# Side-chain replacements in a minibinder against a putative pre-16S rRNA nuclease

The target was a putative pre-16S rRNA nuclease from the Patescibacteria group.

Target sequence: MNILGVDYGKKRIGLAWMQTGLDIILPYGLVDSLDQLVKLIKKEKIDKVIFGLPLGLENMGENENTKRIRKFAEELKKQTEVEVDFADERLTTAEAMEMGGEVSLDEKAAMLILQTYLDK

Starting binder sequence: MRRRRHSRRVLVSREDLEELRRLVAEVLGDDILRLENREYIRFVIELAAVYKAARDDEDARRIAREIGWSPAVFEAYRIFVAFLRRLRRRQQ

In silico complex, binder last:
Amino acid sequence: MNILGVDYGKKRIGLAWMQTGLDIILPYGLVDSLDQLVKLIKKEKIDKVIFGLPLGLENMGENENTKRIRKFAEELKKQTEVEVDFADERLTTAEAMEMGGEVSLDEKAAMLILQTYLDK
Amino acid sequence: MRRRRHSRRVLVSREDLEELRRLVAEVLGDDILRLENREYIRFVIELAAVYKAARDDEDARRIAREIGWSPAVFEAYRIFVAFLRRLRRRQQ
Repeated sequence: MNILGVDYGKKRIGLAWMQTGLDIILPYGLVDSLDQLVKLIKKEKIDKVIFGLPLGLENMGENENTKRIRKFAEELKKQTEVEVDFADERLTTAEAMEMGGEVSLDEKAAMLILQTYLDK
Repeated sequence: MRRRRHSRRVLVSREDLEELRRLVAEVLGDDILRLENREYIRFVIELAAVYKAARDDEDARRIAREIGWSPAVFEAYRIFVAFLRRLRRRQQ
């Protein structure tokens, strides 16, 4: 199973990749739109997408960002046969900063989303 | 609830991927340095798939022959395995 982690930001969408049974999580670049993500999912034969949810402390964690992400995920499901799931993203941004390195914070966030999902 | 560190997946940063790319170029030649990033990542995925499928180094050599890897690609695989072990220790 090919699994894509997605950090859906305001301007850019950060991507990470893993495969069921493999021991690694890889950065997988950025896309700028739903259309680009749909094309990538089909080209790479992605089976499952994990979105990060930046849950808040109130309203069972729902906020404007989580609603936006869920709407994007629904549209992705309509345009692909991909399975969609979610992972708690509340601590991921801080962890991405601690990893250090270059301008690929969006990819690092996506990698941590996948790691969080696997730890469930 | 016993959890062993060596069972966690290794996070391979972009900086790690570029270090690995330079290391494998020593045995594969400079063409790998010119690959687009996603093409290079697909190569790394293939190395990881063989690593997971193989029981040991002898089994990995058998698999490499079956899938048509050159001796140079198998040497790149060995570099990858050593690199992955180093990353795993660093992340524990």

All structures and binding changes described here were computed by a prediction model, and none was measured experimentally.

## Variant 1

The binder replacements E15->Y + R42->Y gave a poorer predicted binder than the starting design, which remained the current lead. Helical R42 had formed a salt bridge with target E44, whereas tyrosine offered an uncharged hydrogen bond. Y15 rested against target G101, and binder R38 lost its contacts with target Y28 and L40. Weaker pairing around positions 38 and 42 may have been responsible, although neither replacement was tested alone.

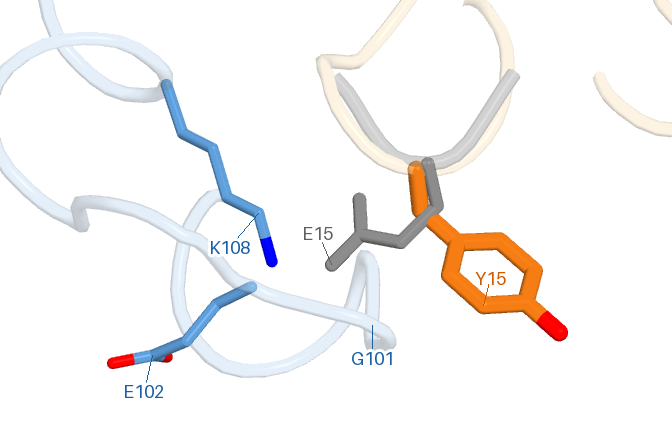
E15->Y near target G101, E102 and K108, with the old side chain gray, the new one orange and target residues blue. The close-ups each come from a single predicted structure, whose polar contacts are dashed; some don't hold up in repeat predictions, and the text doesn't count them.

## Variant 2

V12->F + E15->D was predicted to impair binding. Like valine, loop residue F12 touched target I24 and L26 and kept the backbone hydrogen bond to target I25. D15, however, sat beside the equally negative target E102. Charge repulsion or the bulk of the ring could have contributed.

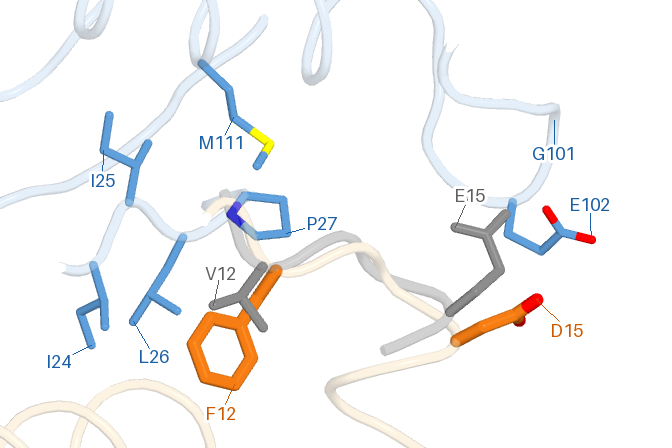
V12->F + E15->D, with target I24, I25, L26 and E102.

## Variant 3

F74->L left predicted binding about the same and was not kept. Neither side chain at this helical position touched the target consistently, which probably explained the indifference.

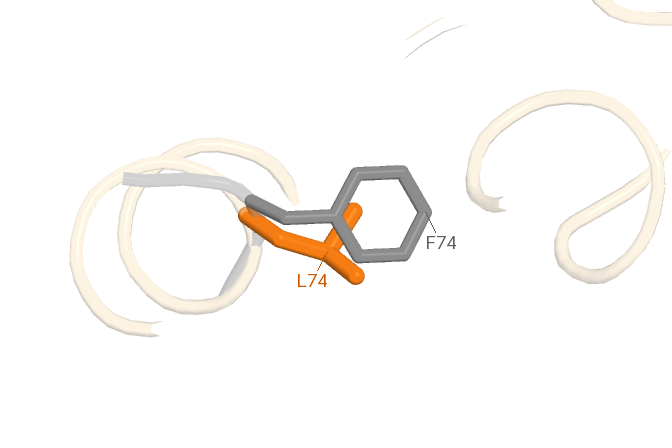
F74->L, with no target residue near enough to be drawn.

## Variant 4

With L17->R + L84->K, the design was far less likely to bind, by the model. Helical L17 and L84 had lain against target P27 and I24, respectively. The variant could not be placed reliably, so its contacts were unknown. Putting charges against these nonpolar residues was plausibly costly, though the blame could not be divided.

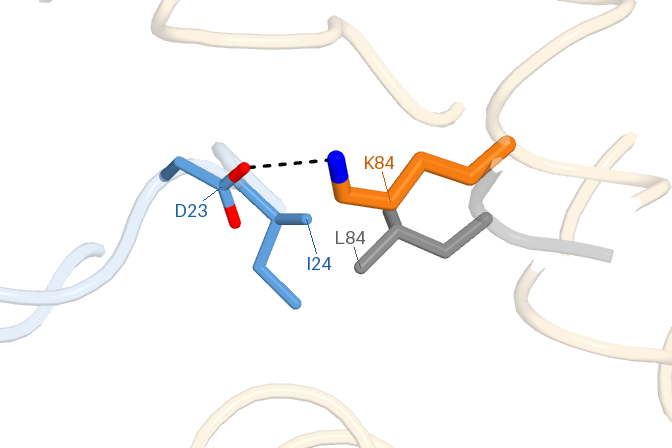
L84->K beside target D23 and I24.

## Variant 5

V12->T was far inferior by the score. Valine had nestled against target I24 and L26, while threonine yielded no trustworthy arrangement of the complex. The two are nearly the same shape, but threonine has a hydroxyl in place of one methyl. Hydroxyls are costly to remove from water without a bonding partner, suggesting that this site needed a nonpolar side chain.

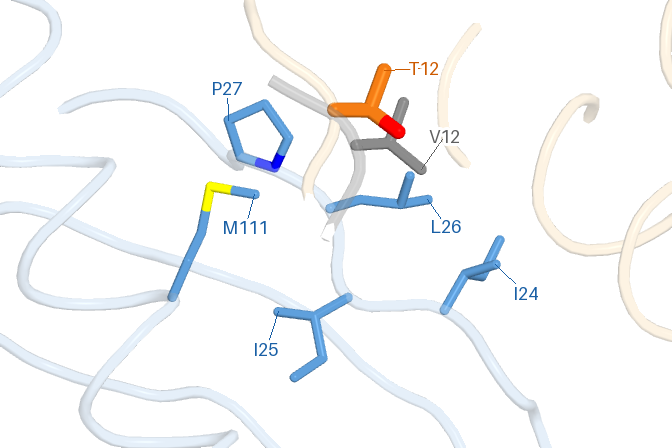
V12->T alongside target I24, I25 and L26.

## Variant 6

R3->Y + L11->P made little difference by the score, and the current lead stood. Binder position 3 had no lasting target contact in either form. Loop residue L11 had covered target I25 and M111, which proline only grazed. New contacts elsewhere, including binder L17 with target L26, may have compensated.

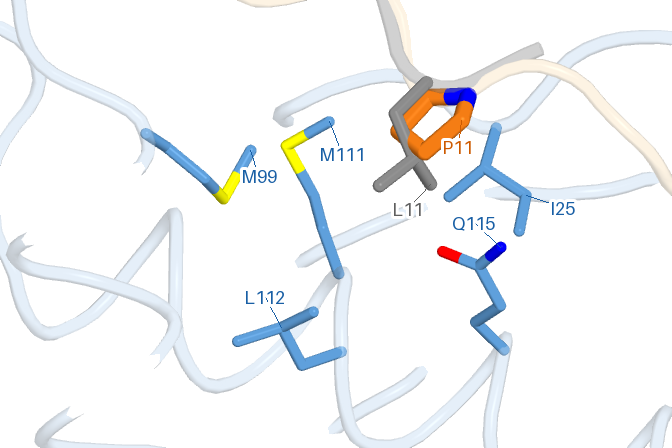
L11->P near target I25, M111 and Q115.

## Variant 7

L11->F + K52->I produced a much poorer predicted binder. Helical K52 had formed a salt bridge with target D23 and a hydrogen bond to the backbone of target G21, neither of which an isoleucine side chain can make. F11 might also have crowded target I25 and M111. With no dependable model of the complex, both explanations remained conjecture.

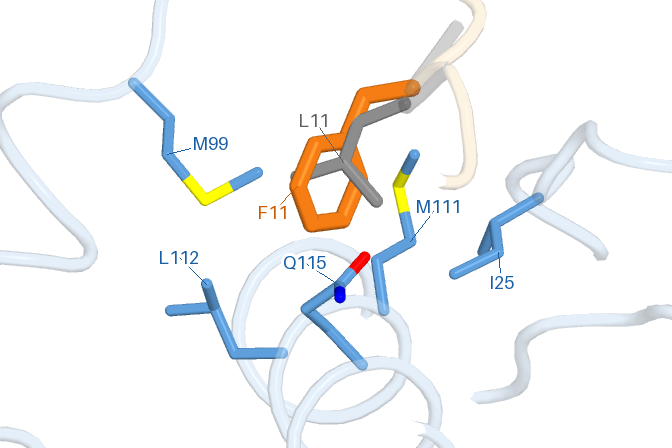
L11->F facing target I25, M99 and M111.

## Variant 8

I41->A was predicted to improve binding and became the current lead. Isoleucine had reached from its helix to target strand residues L26 and Y28. Alanine touched only the latter, while binder R14 gained contact with target P27. The contacts alone did not explain the result, but a smaller side chain may have let the helix settle more comfortably.

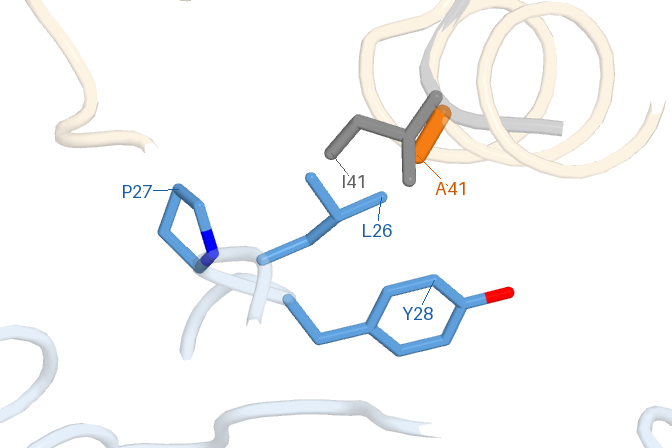
I41->A opposite target L26, P27 and Y28.

## Variant 9

S13->L + A41->F was far inferior to the new current lead by the score. Loop residue L13 leaned on target M111, which serine had only brushed. F41 reached target L26, but binder V44 lost that same partner, and binder R38 lost target L40. This fitted a preference for a small residue at position 41, without ruling out a cost from L13.

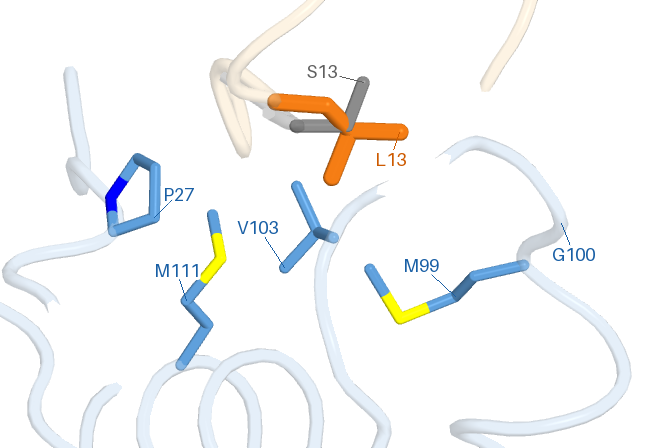
S13->L near target P27, M99 and M111.

## Variant 10

R42->M + A48->Y was predicted to impair binding severely. Methionine removed the charge that had paired with target E44, and tyrosine put a large ring where helical A48 had met target I24. Either could have disrupted the interface, but the binder's placement was too uncertain to tell.

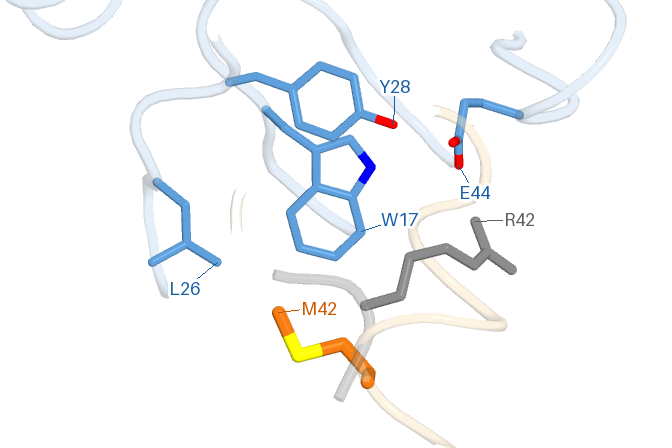
R42->M with target W17, Y28 and E44.

## Variant 11

R9->T + S13->P made a much better predicted binder, and both replacements were carried forward. T9 retained arginine's contacts with target D23, I25 and L118 but gave up its salt bridge to target D119. P13 settled against target M99, and binder E15 gained a salt bridge with target K108. Proline restricts backbone motion and may have steadied the loop, although its share of the gain was not isolated.

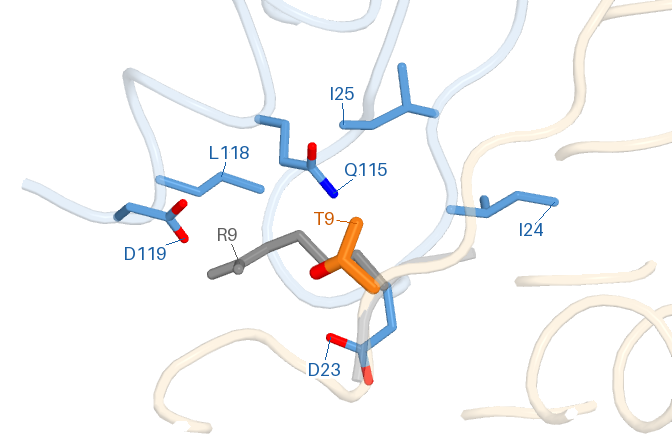
R9->T beside target D23, I25, L118 and D119.

## Variant 12

By the model, R38->I left the design less likely to bind than the current lead. Helical R38 had hydrogen-bonded to the backbone of target Y28 and L30 and touched target L40. Isoleucine merely rested on target Y28. Arginine's length and ability to donate hydrogen bonds apparently suited this stretch of strand.

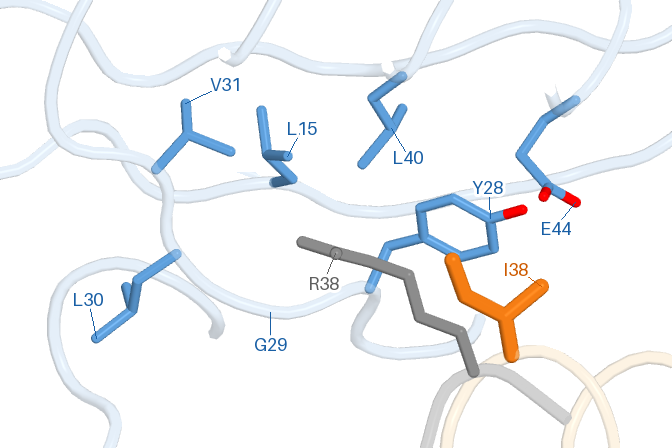
R38->I near target Y28, L30 and L40.

## Variant 13

A49->Q was roughly level with the current lead by the score and was set aside. Glutamine preserved this helical position's contact with target L22 and added a hydrogen bond to target Q19. Meanwhile, binder A41 and R42 lost touch with target W17, perhaps cancelling any benefit.

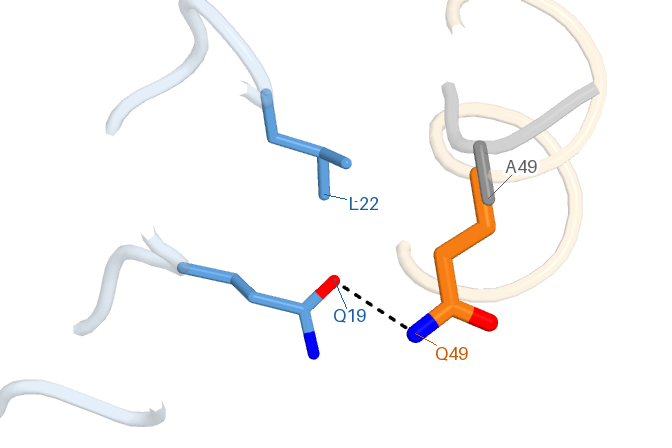
A49->Q next to target Q19 and L22.

## Variant 14

T9->Y + I45->M was superior by the score, and this variant became the current lead. Helical I45 had contacted target W17, Q19 and L26, and methionine extended that patch to target M18, L22 and I24. Y9 also reached target M18 and made a backbone hydrogen bond to target Q115, while binder S7 bonded to target Q115 and D119. Fuller coverage of a largely nonpolar surface was a plausible cause, with credit belonging to the pair.

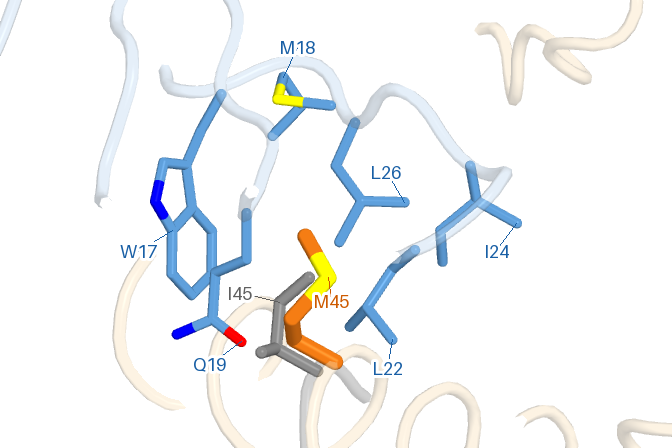
I45->M among target W17, M18, Q19, L22, I24 and L26.

## Variant 15

Y9->T + V12->I was about as likely to bind as the current lead, by the model, and was not adopted. Position 9 lost its contacts with target M18 and Q115, while I12 added one with target I24 and preserved the backbone pairing. The effects may have offset each other, or both may have been small.

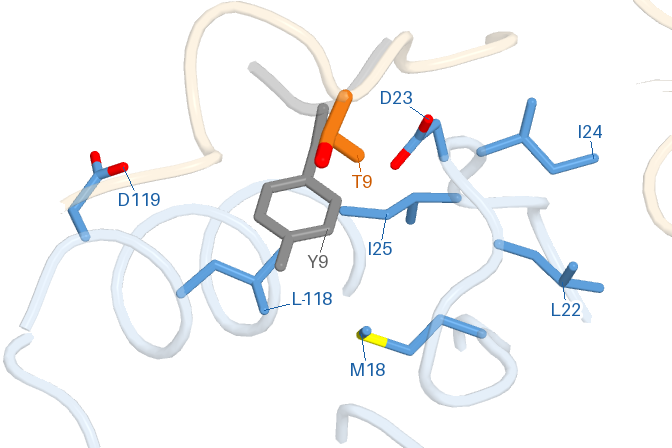
Y9->T with target M18, D23, I25 and L118.

## Variant 16

Y9->I + A41->M yielded a poorer predicted binder. I9 no longer reached target M18 or Q115, and binder S7 lost its hydrogen bonds. M41 added contact with target L26. Because variant 15 had tolerated similar losses, renewed bulk at position 41 seemed the likelier cause, though it was not tested separately.

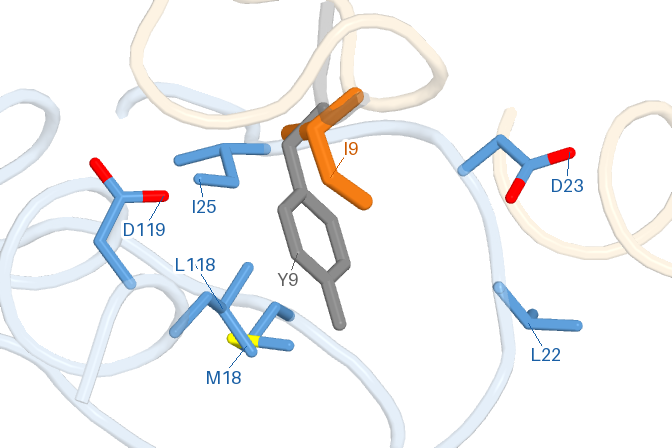
Y9->I near target M18, D23, I25 and L118.

## Variant 17

M45->Y was inferior by the score. Tyrosine kept most of methionine's partners and hydrogen-bonded to the backbone of target W17 and I24. However, it lost target Q19, and binder A49 parted from target L22. The rigid ring may have fitted less well than a flexible chain, despite the added bonds.

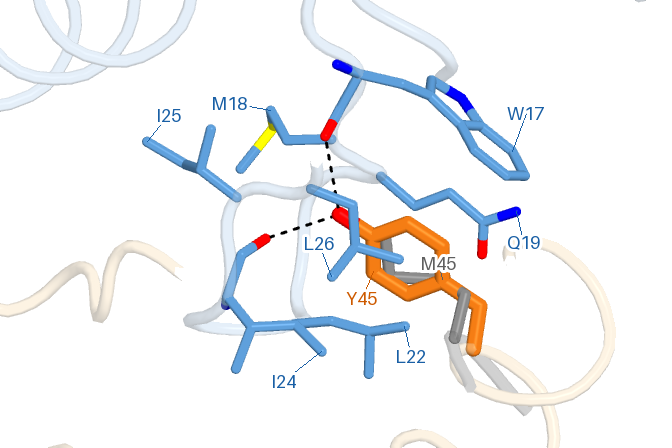
M45->Y among target W17, Q19, L22 and I24.

## Variant 18

R8->G + E26->G had little predicted effect on binding, so the current lead was retained. Loop residue R8 had only skimmed target D23 and D119, and helical E26 had no regular target partner. Binder S7 again lost its hydrogen bonds, suggesting that they were dispensable, although a new bond from binder Y9 to the backbone of target G21 may have compensated.

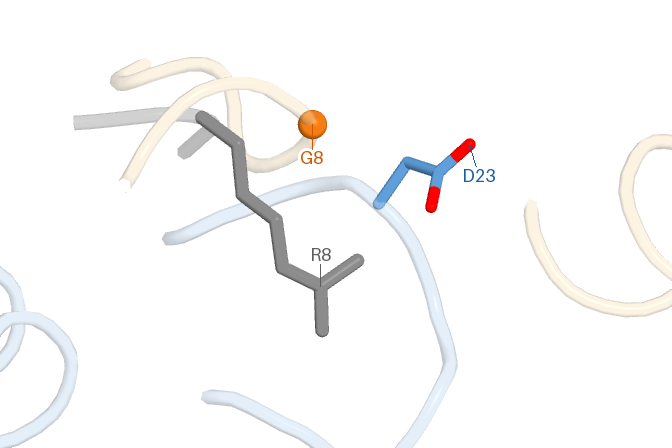
R8->G beside target D23.

## Variant 19

M45->F made the design less likely to bind, by the model. Phenylalanine touched the same target residues as methionine, yet binder A41 lost target Y28 and binder A49 lost target L22. As with tyrosine, the ring may have kept neighboring parts of the helix from seating closely.

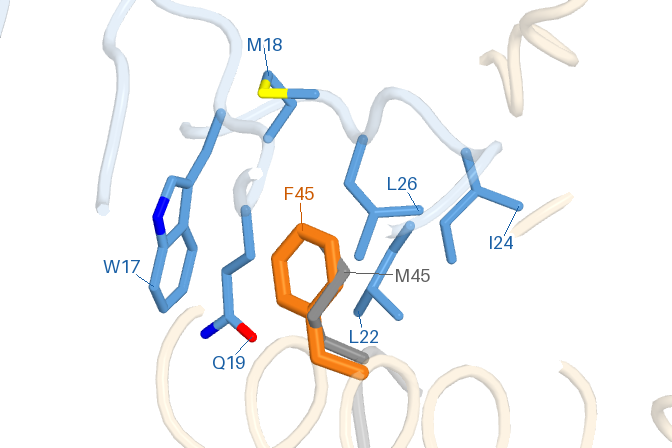
M45->F with target W17, M18, L22, I24 and L26.

## The best predicted binder

Variant 14 was the best overall and was far superior to the starting design by the score. Relative to the start, it carried R9->Y + S13->P + I41->A + I45->M, and its interface was modelled with confidence.

Final binder sequence: MRRRRHSRYVLVPREDLEELRRLVAEVLGDDILRLENREYARFVMELAAVYKAARDDEDARRIAREIGWSPAVFEAYRIFVAFLRRLRRRQQ

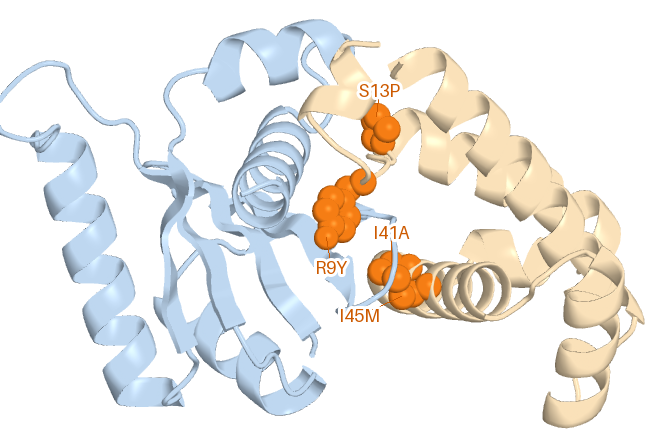
The whole final complex, with the target pale blue, the binder pale orange and side chains that differ from the start as orange spheres.

## What the target wanted from a binder

The predictions favored a binder loop running along target D23 to I25, held by backbone hydrogen bonds from binder V10 and V12. Position 12 suited a nonpolar, branched side chain, either valine or possibly isoleucine. Tyrosine or threonine served at binder position 9, and proline at 13 accompanied the largest predicted gain.

On the binder's central contact helix, the model preferred small alanine at 41 and flexible methionine at 45 over the surface around target W17 and L26. It also favored arginine at 38, bonding to the target backbone. Around this core, binder R14, E15 and R42 paired with target E107, K108 and E44, respectively, while binder K52 and R88 paired with target D23. None of these salt bridges was tested in isolation.

The clearest things to avoid in the binder were threonine at 12, isoleucine at 38 and aromatic rings at 45. Paired replacements also argued, less directly, against bulk at 41 or 48, charges at 17 or 84, and removing the positive charge at 42 or 52.